# Designing a minibinder against an AraC-like ligand binding domain

The target was an AraC-like ligand binding domain protein from Pirellulaceae.

Target sequence: MDQLPGKLIDLNDVGSGDDPKPKLLIKTGPMNVMRLVLSAGKSIAEHKAAKEITVQCVAGAVEFTTMGETLRMTPGTMLFLPPGELHSLMATEDSVVLVTKAN

Starting binder sequence: SEEEEFEEEVGSILSDLIVILGYEFKDGAVSKEQIKALQDASVKEKLRFLFGIKDKEVQEYVREFLLEFASMMKSPKHRARLLREIKEAENQ

Computed backbone of the complex, before any changes:
Amino acid sequence: MDQLPGKLIDLNDVGSGDDPKPKLLIKTGPMNVMRLVLSAGKSIAEHKAAKEITVQCVAGAVEFTTMGETLRMTPGTMLFLPPGELHSLMATEDSVVLVTKAN
Amino acid sequence: SEEEEFEEEVGSILSDLIVILGYEFKDGAVSKEQIKALQDASVKEKLRFLFGIKDKEVQEYVREFLLEFASMMKSPKHRARLLREIKEAENQ
Repeated sequence: MDQLPGKLIDLNDVGSGDDPKPKLLIKTGPMNVMRLVLSAGKSIAEHKAAKEITVQCVAGAVEFTTMGETLRMTPGTMLFLPPGELHSLMATEDSVVLVTKAN
Repeated sequence: SEEEEFEEEVGSILSDLIVILGYEFKDGAVSKEQIKALQDASVKEKLRFLFGIKDKEVQEYVREFLLEFASMMKSPKHRARLLREIKEAENQ
């Protein structure tokens, strides 16, 4: 468990296993932060969140589809979506993505 | 209400987990049709679905994910309820 106040979480250290999985890194009263790890070619099916989210590319590159457009996310880019907004992702490279969601 | 808060908090993380299973474990353990069908399901229905997946590796991941989530919950009452419902879903 990585969630301790004041402790750093290294987002680029996705573990030593062959197939790292998404992990809930932080849960507070108002928000949670999920780290996604996507191998190149992986797609996340269209879905929605009940609350506002932000999506931030930490490493790699993903195509993010929402509101009728497909956006290329690279490291250092982020976006936010209102509650209920349909979206999907496709990793064009091995990627790390942070999703922060309101509680 | 307490019930509404539990359903929102736990329902949200269960929906995230269902989406994760749509692309993890090779070709995905959950289909896009199932993701869509479950988005508005109750906590109890989502747990029953997740622990009904016939794959030990998937069930272990689900259990570990949810136990970690439970350890982060602020309400001891909600945490105890989630742990009880996980056990019930495991024994279905």

All structures and outcomes described here were predicted by computer, and none was measured in an experiment.

## Round 1

Changing the binder's glutamate 24 to glutamine and histidine 78 to leucine was computed to be favorable, and this design became the running best. Loop residue Glu24 had formed a salt bridge with target Lys21 but also sat near target Asp19. Neutral Gln24 gave up the bridge and stayed against target Pro22, perhaps relieving repulsion between the acids. Position 78, in helix 5, made no lasting contact, though its contribution was not isolated.

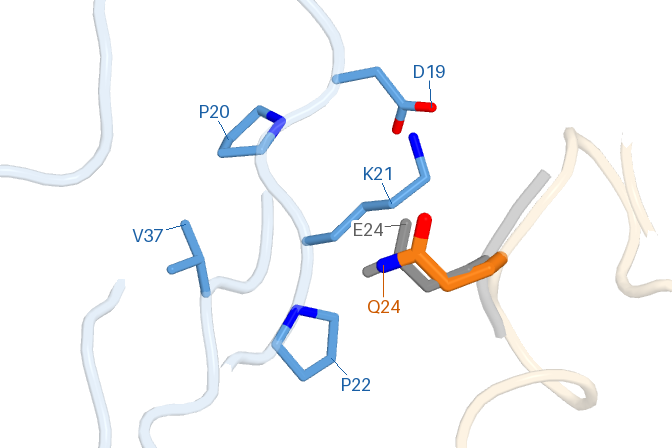
Glutamate 24 to glutamine, with the old side chain gray, the new one orange, and target residues including Asp19, Lys21 and Pro22 blue. Here and below, any dashes link polar atoms that lie close in one sampled model; the discussion ignores those that don't recur across predictions.

## Round 2

With valine 19 to tyrosine, glutamate 68 to valine and phenylalanine 69 to valine, the design was expected to be a much weaker binder. In helix 1, Tyr19 still met target His47. In helix 4, Val69 lost target Leu24, which Val68 only grazed. The binder shifted and lost hydrogen bonds to target Lys42 and Lys101.

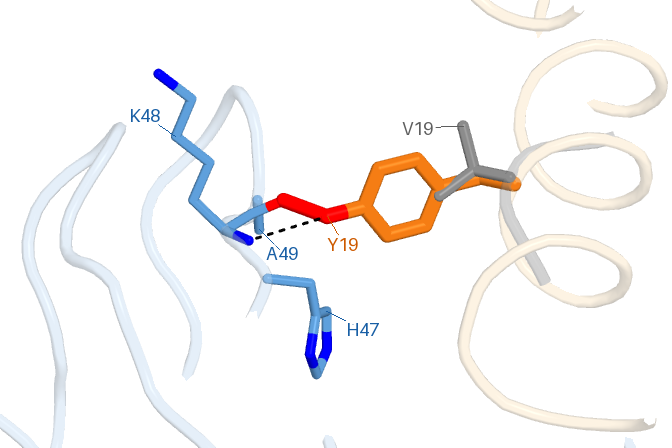
Valine 19 to tyrosine near target His47 and Lys48, with the old binder overlaid on the new pose.

## Round 3

Together, isoleucine 20 to phenylalanine, methionine 73 to glutamate and arginine 81 to lysine were computed to be favorable and were carried forward. In helix 1, Ile20 had rested on target Pro22, while Phe20 also covered target Met34 and Leu36. Loop residue Glu73 gained a salt bridge with target Lys27, and position 81 stayed off the interface. Wider hydrophobic coverage and charge pairing may both have helped.

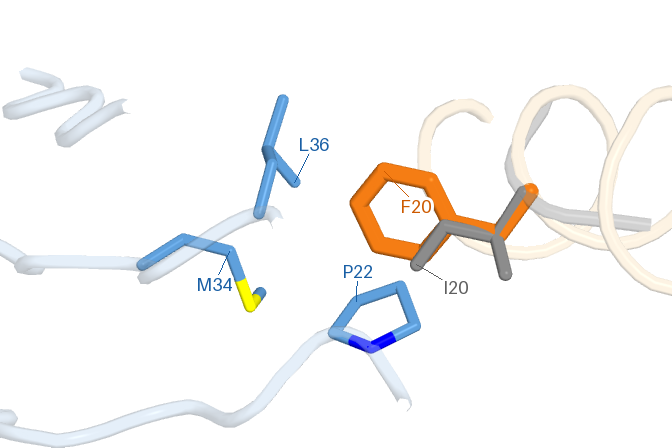
Isoleucine 20 to phenylalanine beside target Pro22, Met34 and Leu36.

## Round 4

Aspartate 16 to tryptophan, glutamine 39 to aspartate and phenylalanine 65 to leucine were computed to be strongly unfavorable. In helix 1, Trp16 lay against target Met34, Val99 and Lys101 but could not reproduce Asp16's salt bridge to that lysine. Asp39, in helix 2, scarcely reached target Lys48, and Leu65, in helix 4, lost target Met34.

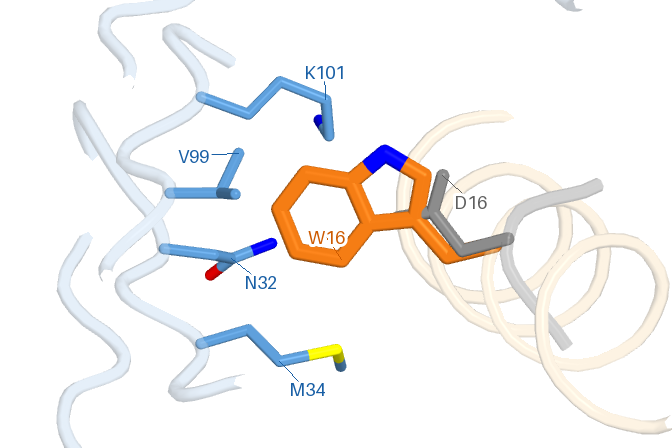
Aspartate 16 to tryptophan among target Met34, Val99 and Lys101.

## Round 5

The design carrying aspartate 16 to valine, valine 19 to leucine and glutamate 73 to lysine was expected to be a far weaker binder. It could not be placed reliably on the target. Removing the acidic partners of target Lys101 and Lys27 was a plausible cause.

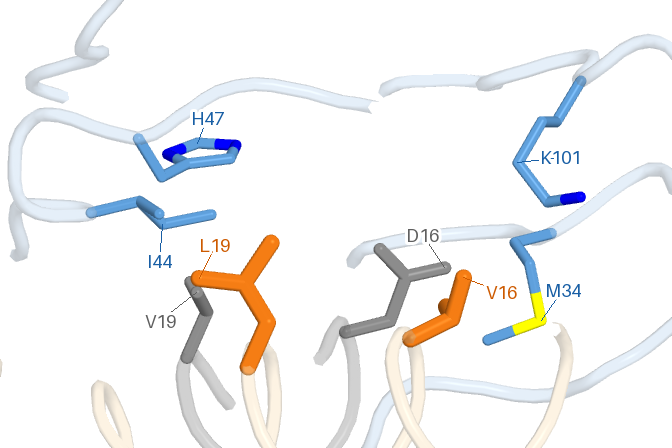
Valine 19 to leucine and aspartate 16 to valine, with target His47 and Lys101.

## Round 6

Substituting phenylalanine 20 to tyrosine, phenylalanine 65 to valine and phenylalanine 69 to glycine was computed to be unfavorable. Tyr20 kept the ring's contacts and added target Ile44. The smaller residues at 65 and 69 let go of target Met34, Leu24 and Lys27, suggesting a cost to stripping helix 4 of these aromatic rings.

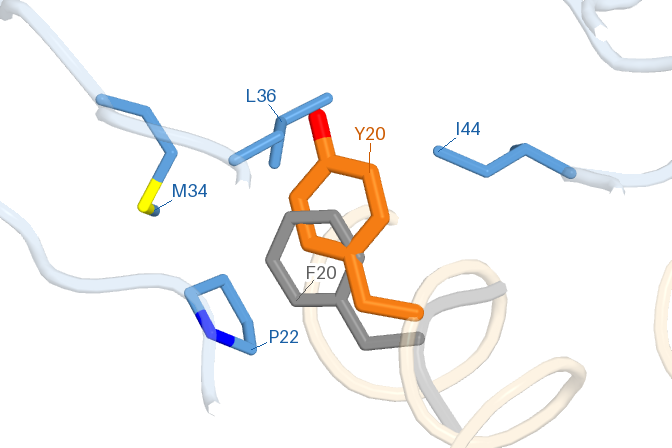
Phenylalanine 20 to tyrosine beside target Pro22, Met34, Leu36 and Ile44.

## Round 7

A weaker binder was expected from glutamate 8 to tyrosine, methionine 72 to leucine and lysine 74 to asparagine. In helix 1, Tyr8 traded a salt bridge with target Lys51 for packing around that lysine. In helix 4, branched Leu72 missed target Ile26, which methionine had reached. Loop position 74 remained peripheral.

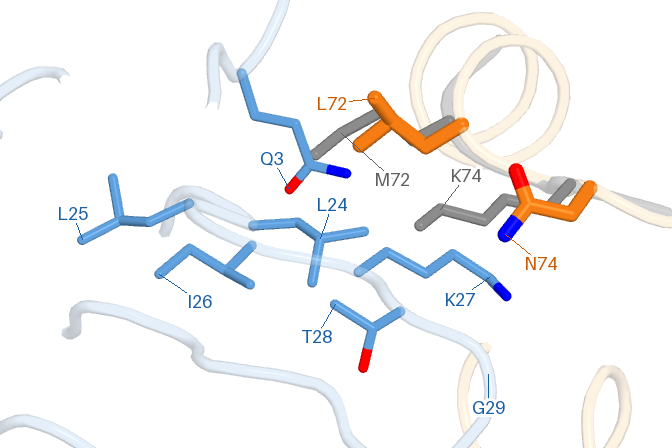
Methionine 72 to leucine and lysine 74 to asparagine near target Gln3, Leu24, Ile26 and Lys27.

## Round 8

Phenylalanine 20 to methionine, glutamate 64 to serine and glutamate 73 to methionine were computed to be unfavorable. Met20 touched the same residues as the ring, and position 64, in helix 4, had hardly been involved. Uncharged Met73 lost the salt bridge to target Lys27, which may explain part of the decline.

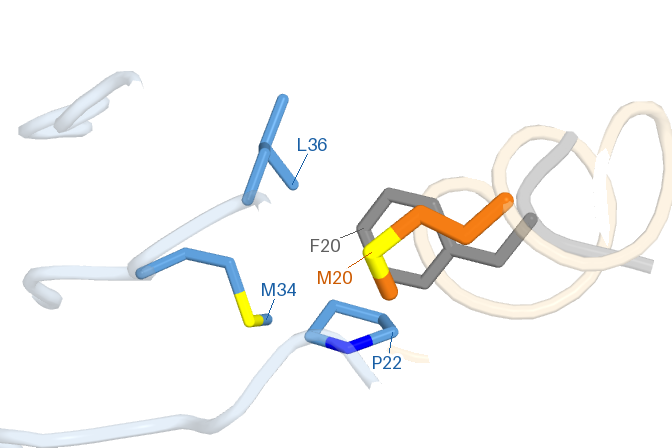
Phenylalanine 20 to methionine against target Pro22, Met34 and Leu36.

## Round 9

After phenylalanine 20 to tyrosine and tyrosine 23 to glutamate, the design was expected to be a weaker binder. Tyr20 again added target Ile44. Tyr23, in helix 1, had nestled against target Pro22, Leu38 and Ile44, whereas Glu23 met only target Ser43. A charged side chain probably suited that nonpolar patch poorly.

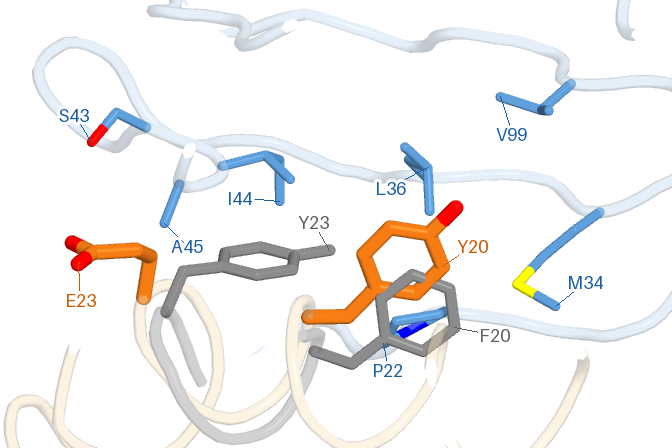
Phenylalanine 20 to tyrosine and tyrosine 23 to glutamate, with target Pro22, Leu36, Ser43 and Ile44.

## Round 10

Pairing aspartate 16 to asparagine with aspartate 40 to glutamate was computed to be highly unfavorable. Loop residue Glu40 preserved the salt bridge to target Lys48, but Asn16 merely brushed target Met34 and Lys101. Because asparagine closely matches aspartate in size, this pointed to the importance of charge at position 16.

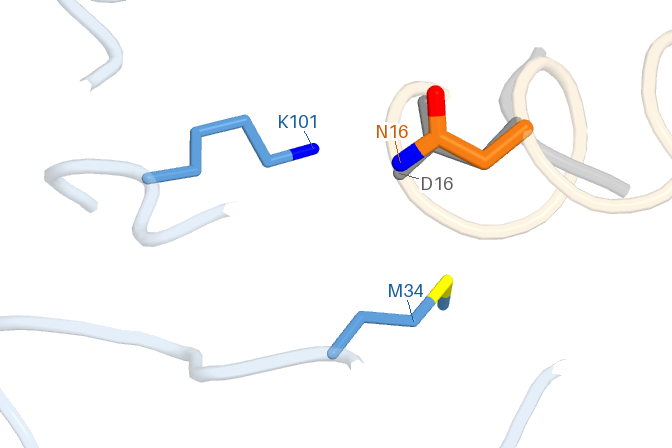
Aspartate 16 to asparagine near target Met34 and Lys101.

## Round 11

Phenylalanine 20 to isoleucine and glutamine 24 to proline were expected to yield a weaker binder. Here Ile20 retained the ring's partners, while Pro24 left target Pro22 and only skimmed target Lys42 and Ser43. Binder Asp40 also lost its salt bridge with target Lys48.

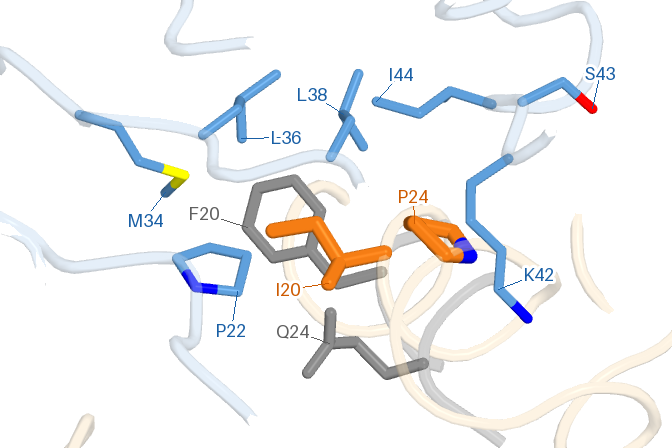
Phenylalanine 20 to isoleucine and glutamine 24 to proline, with target Pro22, Met34, Lys42 and Ser43.

## Round 12

The combination of isoleucine 13 to valine and phenylalanine 20 to tryptophan was computed to be very unfavorable. Position 13, in helix 1, stayed marginal, and Trp20 kept the same neighbors, though binder Met72 lost target Ile26. The contacts did not explain so large a drop.

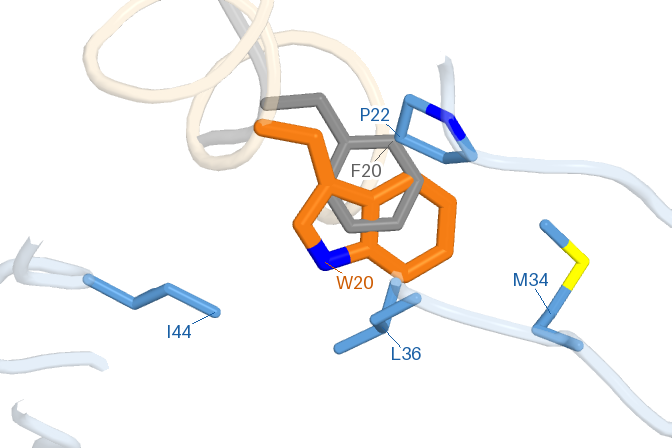
Phenylalanine 20 to tryptophan beside target Pro22, Met34 and Leu36.

## Round 13

With aspartate 16 to glycine and valine 19 to leucine, a much weaker binder was expected. No dependable model of the complex emerged. Glycine removed the charge facing target Lys101 and may also have loosened helix 1.

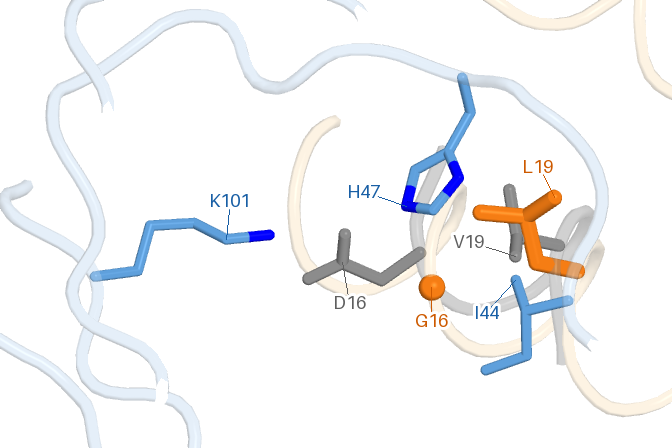
Valine 19 to leucine and aspartate 16 to glycine, with target Ile44, His47 and Lys101.

## Round 14

Tyrosine 23 to methionine, glutamine 39 to histidine and phenylalanine 65 to proline were computed to be unfavorable. Met23 exchanged target Pro22 for target Lys42 and Ser43, and His39 stayed against target Lys48. Pro65 lost target Met34 and, lacking a backbone amide hydrogen, may have disturbed helix 4.

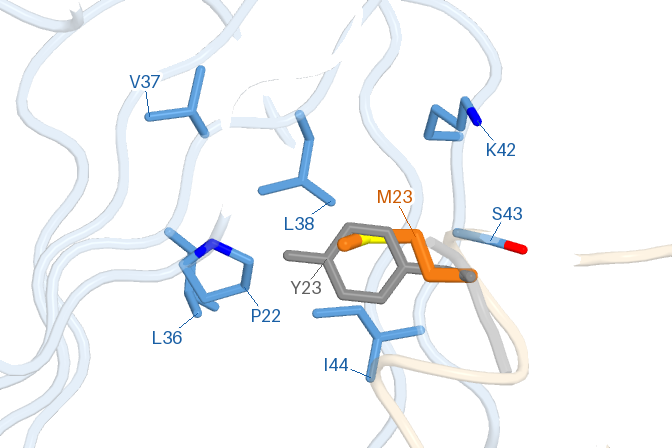
Tyrosine 23 to methionine among target Pro22, Leu38, Lys42, Ser43 and Ile44.

## Round 15

Changing valine 19 to leucine and methionine 72 to arginine was expected to make a far weaker binder. Leu19 added target Ile44. Arg72 hydrogen-bonded to the target backbone at Leu24 and Leu25 but gave up packing against target Leu24 and Ile26. Lost hydrophobic contact and a positive charge beside target Lys27 may have outweighed those additions.

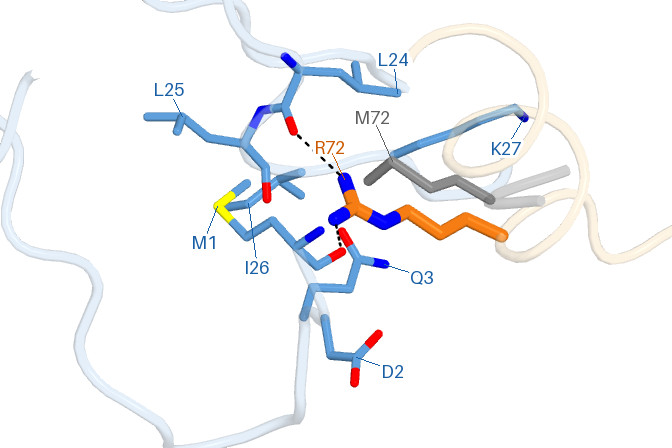
Methionine 72 to arginine near target Leu24, Leu25, Ile26 and Lys27.

## Round 16

Phenylalanine 69 to lysine and methionine 72 to histidine were computed to be strongly unfavorable. Both original side chains had pressed against target Leu24 and Lys27, whereas their polar replacements made only glancing contacts. Binder Phe65 also lost target Met34, suggesting that this face of helix 4 needed nonpolar bulk.

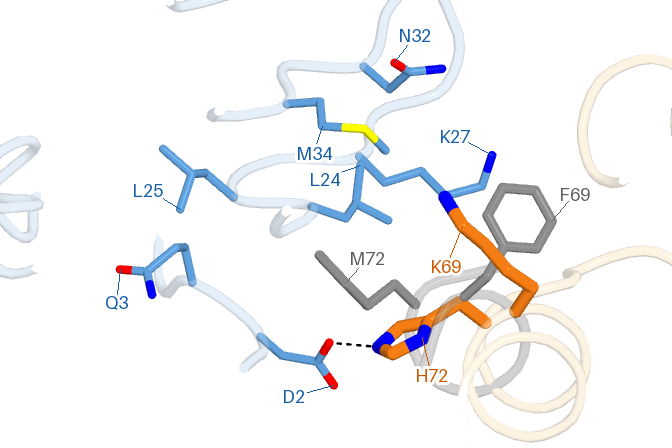
Methionine 72 to histidine and phenylalanine 69 to lysine, with target Leu24, Lys27 and Met34.

## Round 17

With serine 15 to asparagine and valine 43 to proline, the design was expected to be a stronger binder and became the running best. In helix 1, Ser15 had made no lasting contact, but the longer Asn15 hydrogen-bonded to the backbone of target Lys48. Binder Glu9 also gained contacts with target Asn32 and Asn103. Position 43, in helix 3, remained off the interface, although proline could have acted indirectly.

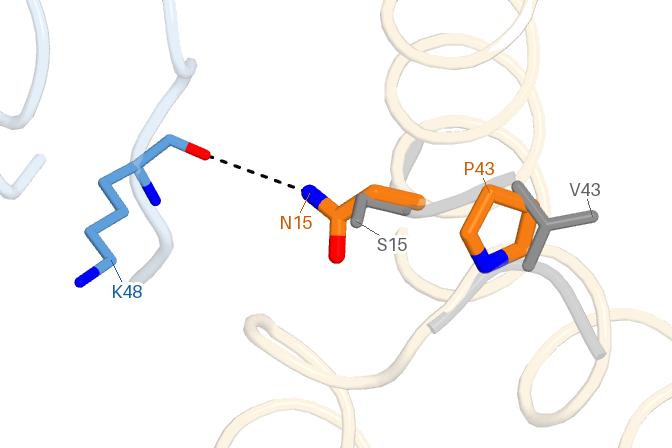
Serine 15 to asparagine and valine 43 to proline, with target Lys48.

## Round 18

Against the new running best, phenylalanine 20 to isoleucine and glutamate 73 to methionine were computed to be highly unfavorable. Ile20 lost target Met34 and Leu36, and Met73 could not form the salt bridge with target Lys27. Reverting both supported their joint value without separating their contributions.

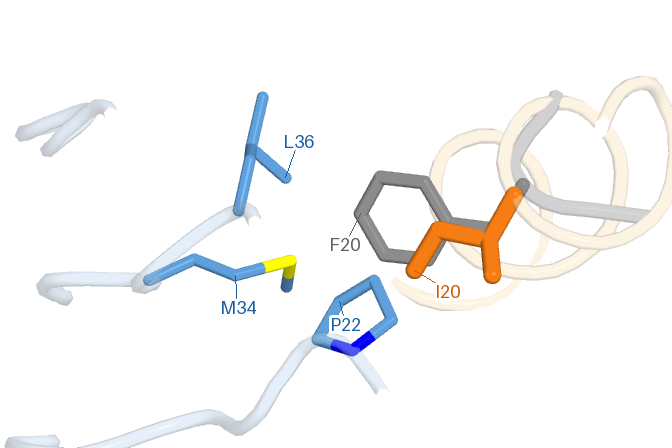
Phenylalanine 20 to isoleucine beside target Pro22, Met34 and Leu36.

## The overall best design

The best design came from round 17 and combined the substitutions of rounds 1, 3 and 17. It was expected to be a much stronger binder than the starting design, and its interface was predicted with confidence.

Final binder sequence: SEEEEFEEEVGSILNDLIVFLGYQFKDGAVSKEQIKALQDASPKEKLRFLFGIKDKEVQEYVREFLLEFASMEKSPKLRAKLLREIKEAENQ

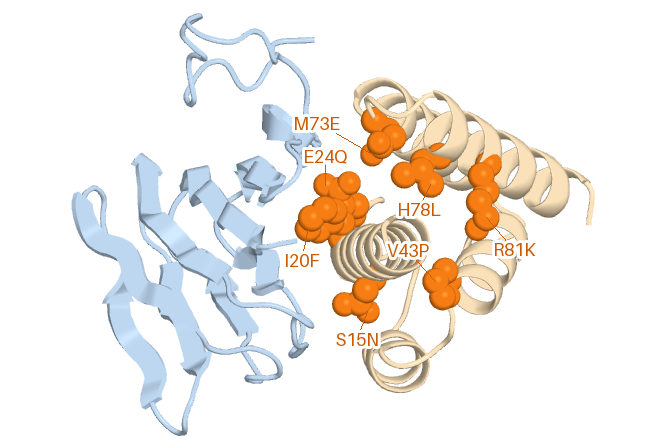
The whole final complex, with the target pale blue, the binder pale orange and the substituted side chains as orange spheres.

## What this target wants from a binder

The predictions favored acids facing the target's lysines: binder Asp16 with Lys101, binder Glu9 and Glu73 with Lys27, and binder Asp40 with Lys48. Near target Asp19, they favored a design with neutral Gln24. Binder Ser12 and Asn15 added hydrogen bonds.

They also favored nonpolar packing from two helices. In helix 1, Phe20 covered target Pro22, Met34 and Leu36, Tyr23 met target Leu38 and Ile44, and compact Val19 met target His47. In helix 4, Phe65, Phe69 and Met72 spanned target Met34, Leu24, Ile26 and Lys27.

Since substitutions always came in groups, preferences at single positions remained inferences. Within that limit, the predictions argued against removing the charge at binder position 16, enlarging Val19, replacing Phe20 or Tyr23, and putting small or polar side chains on the hydrophobic face of helix 4.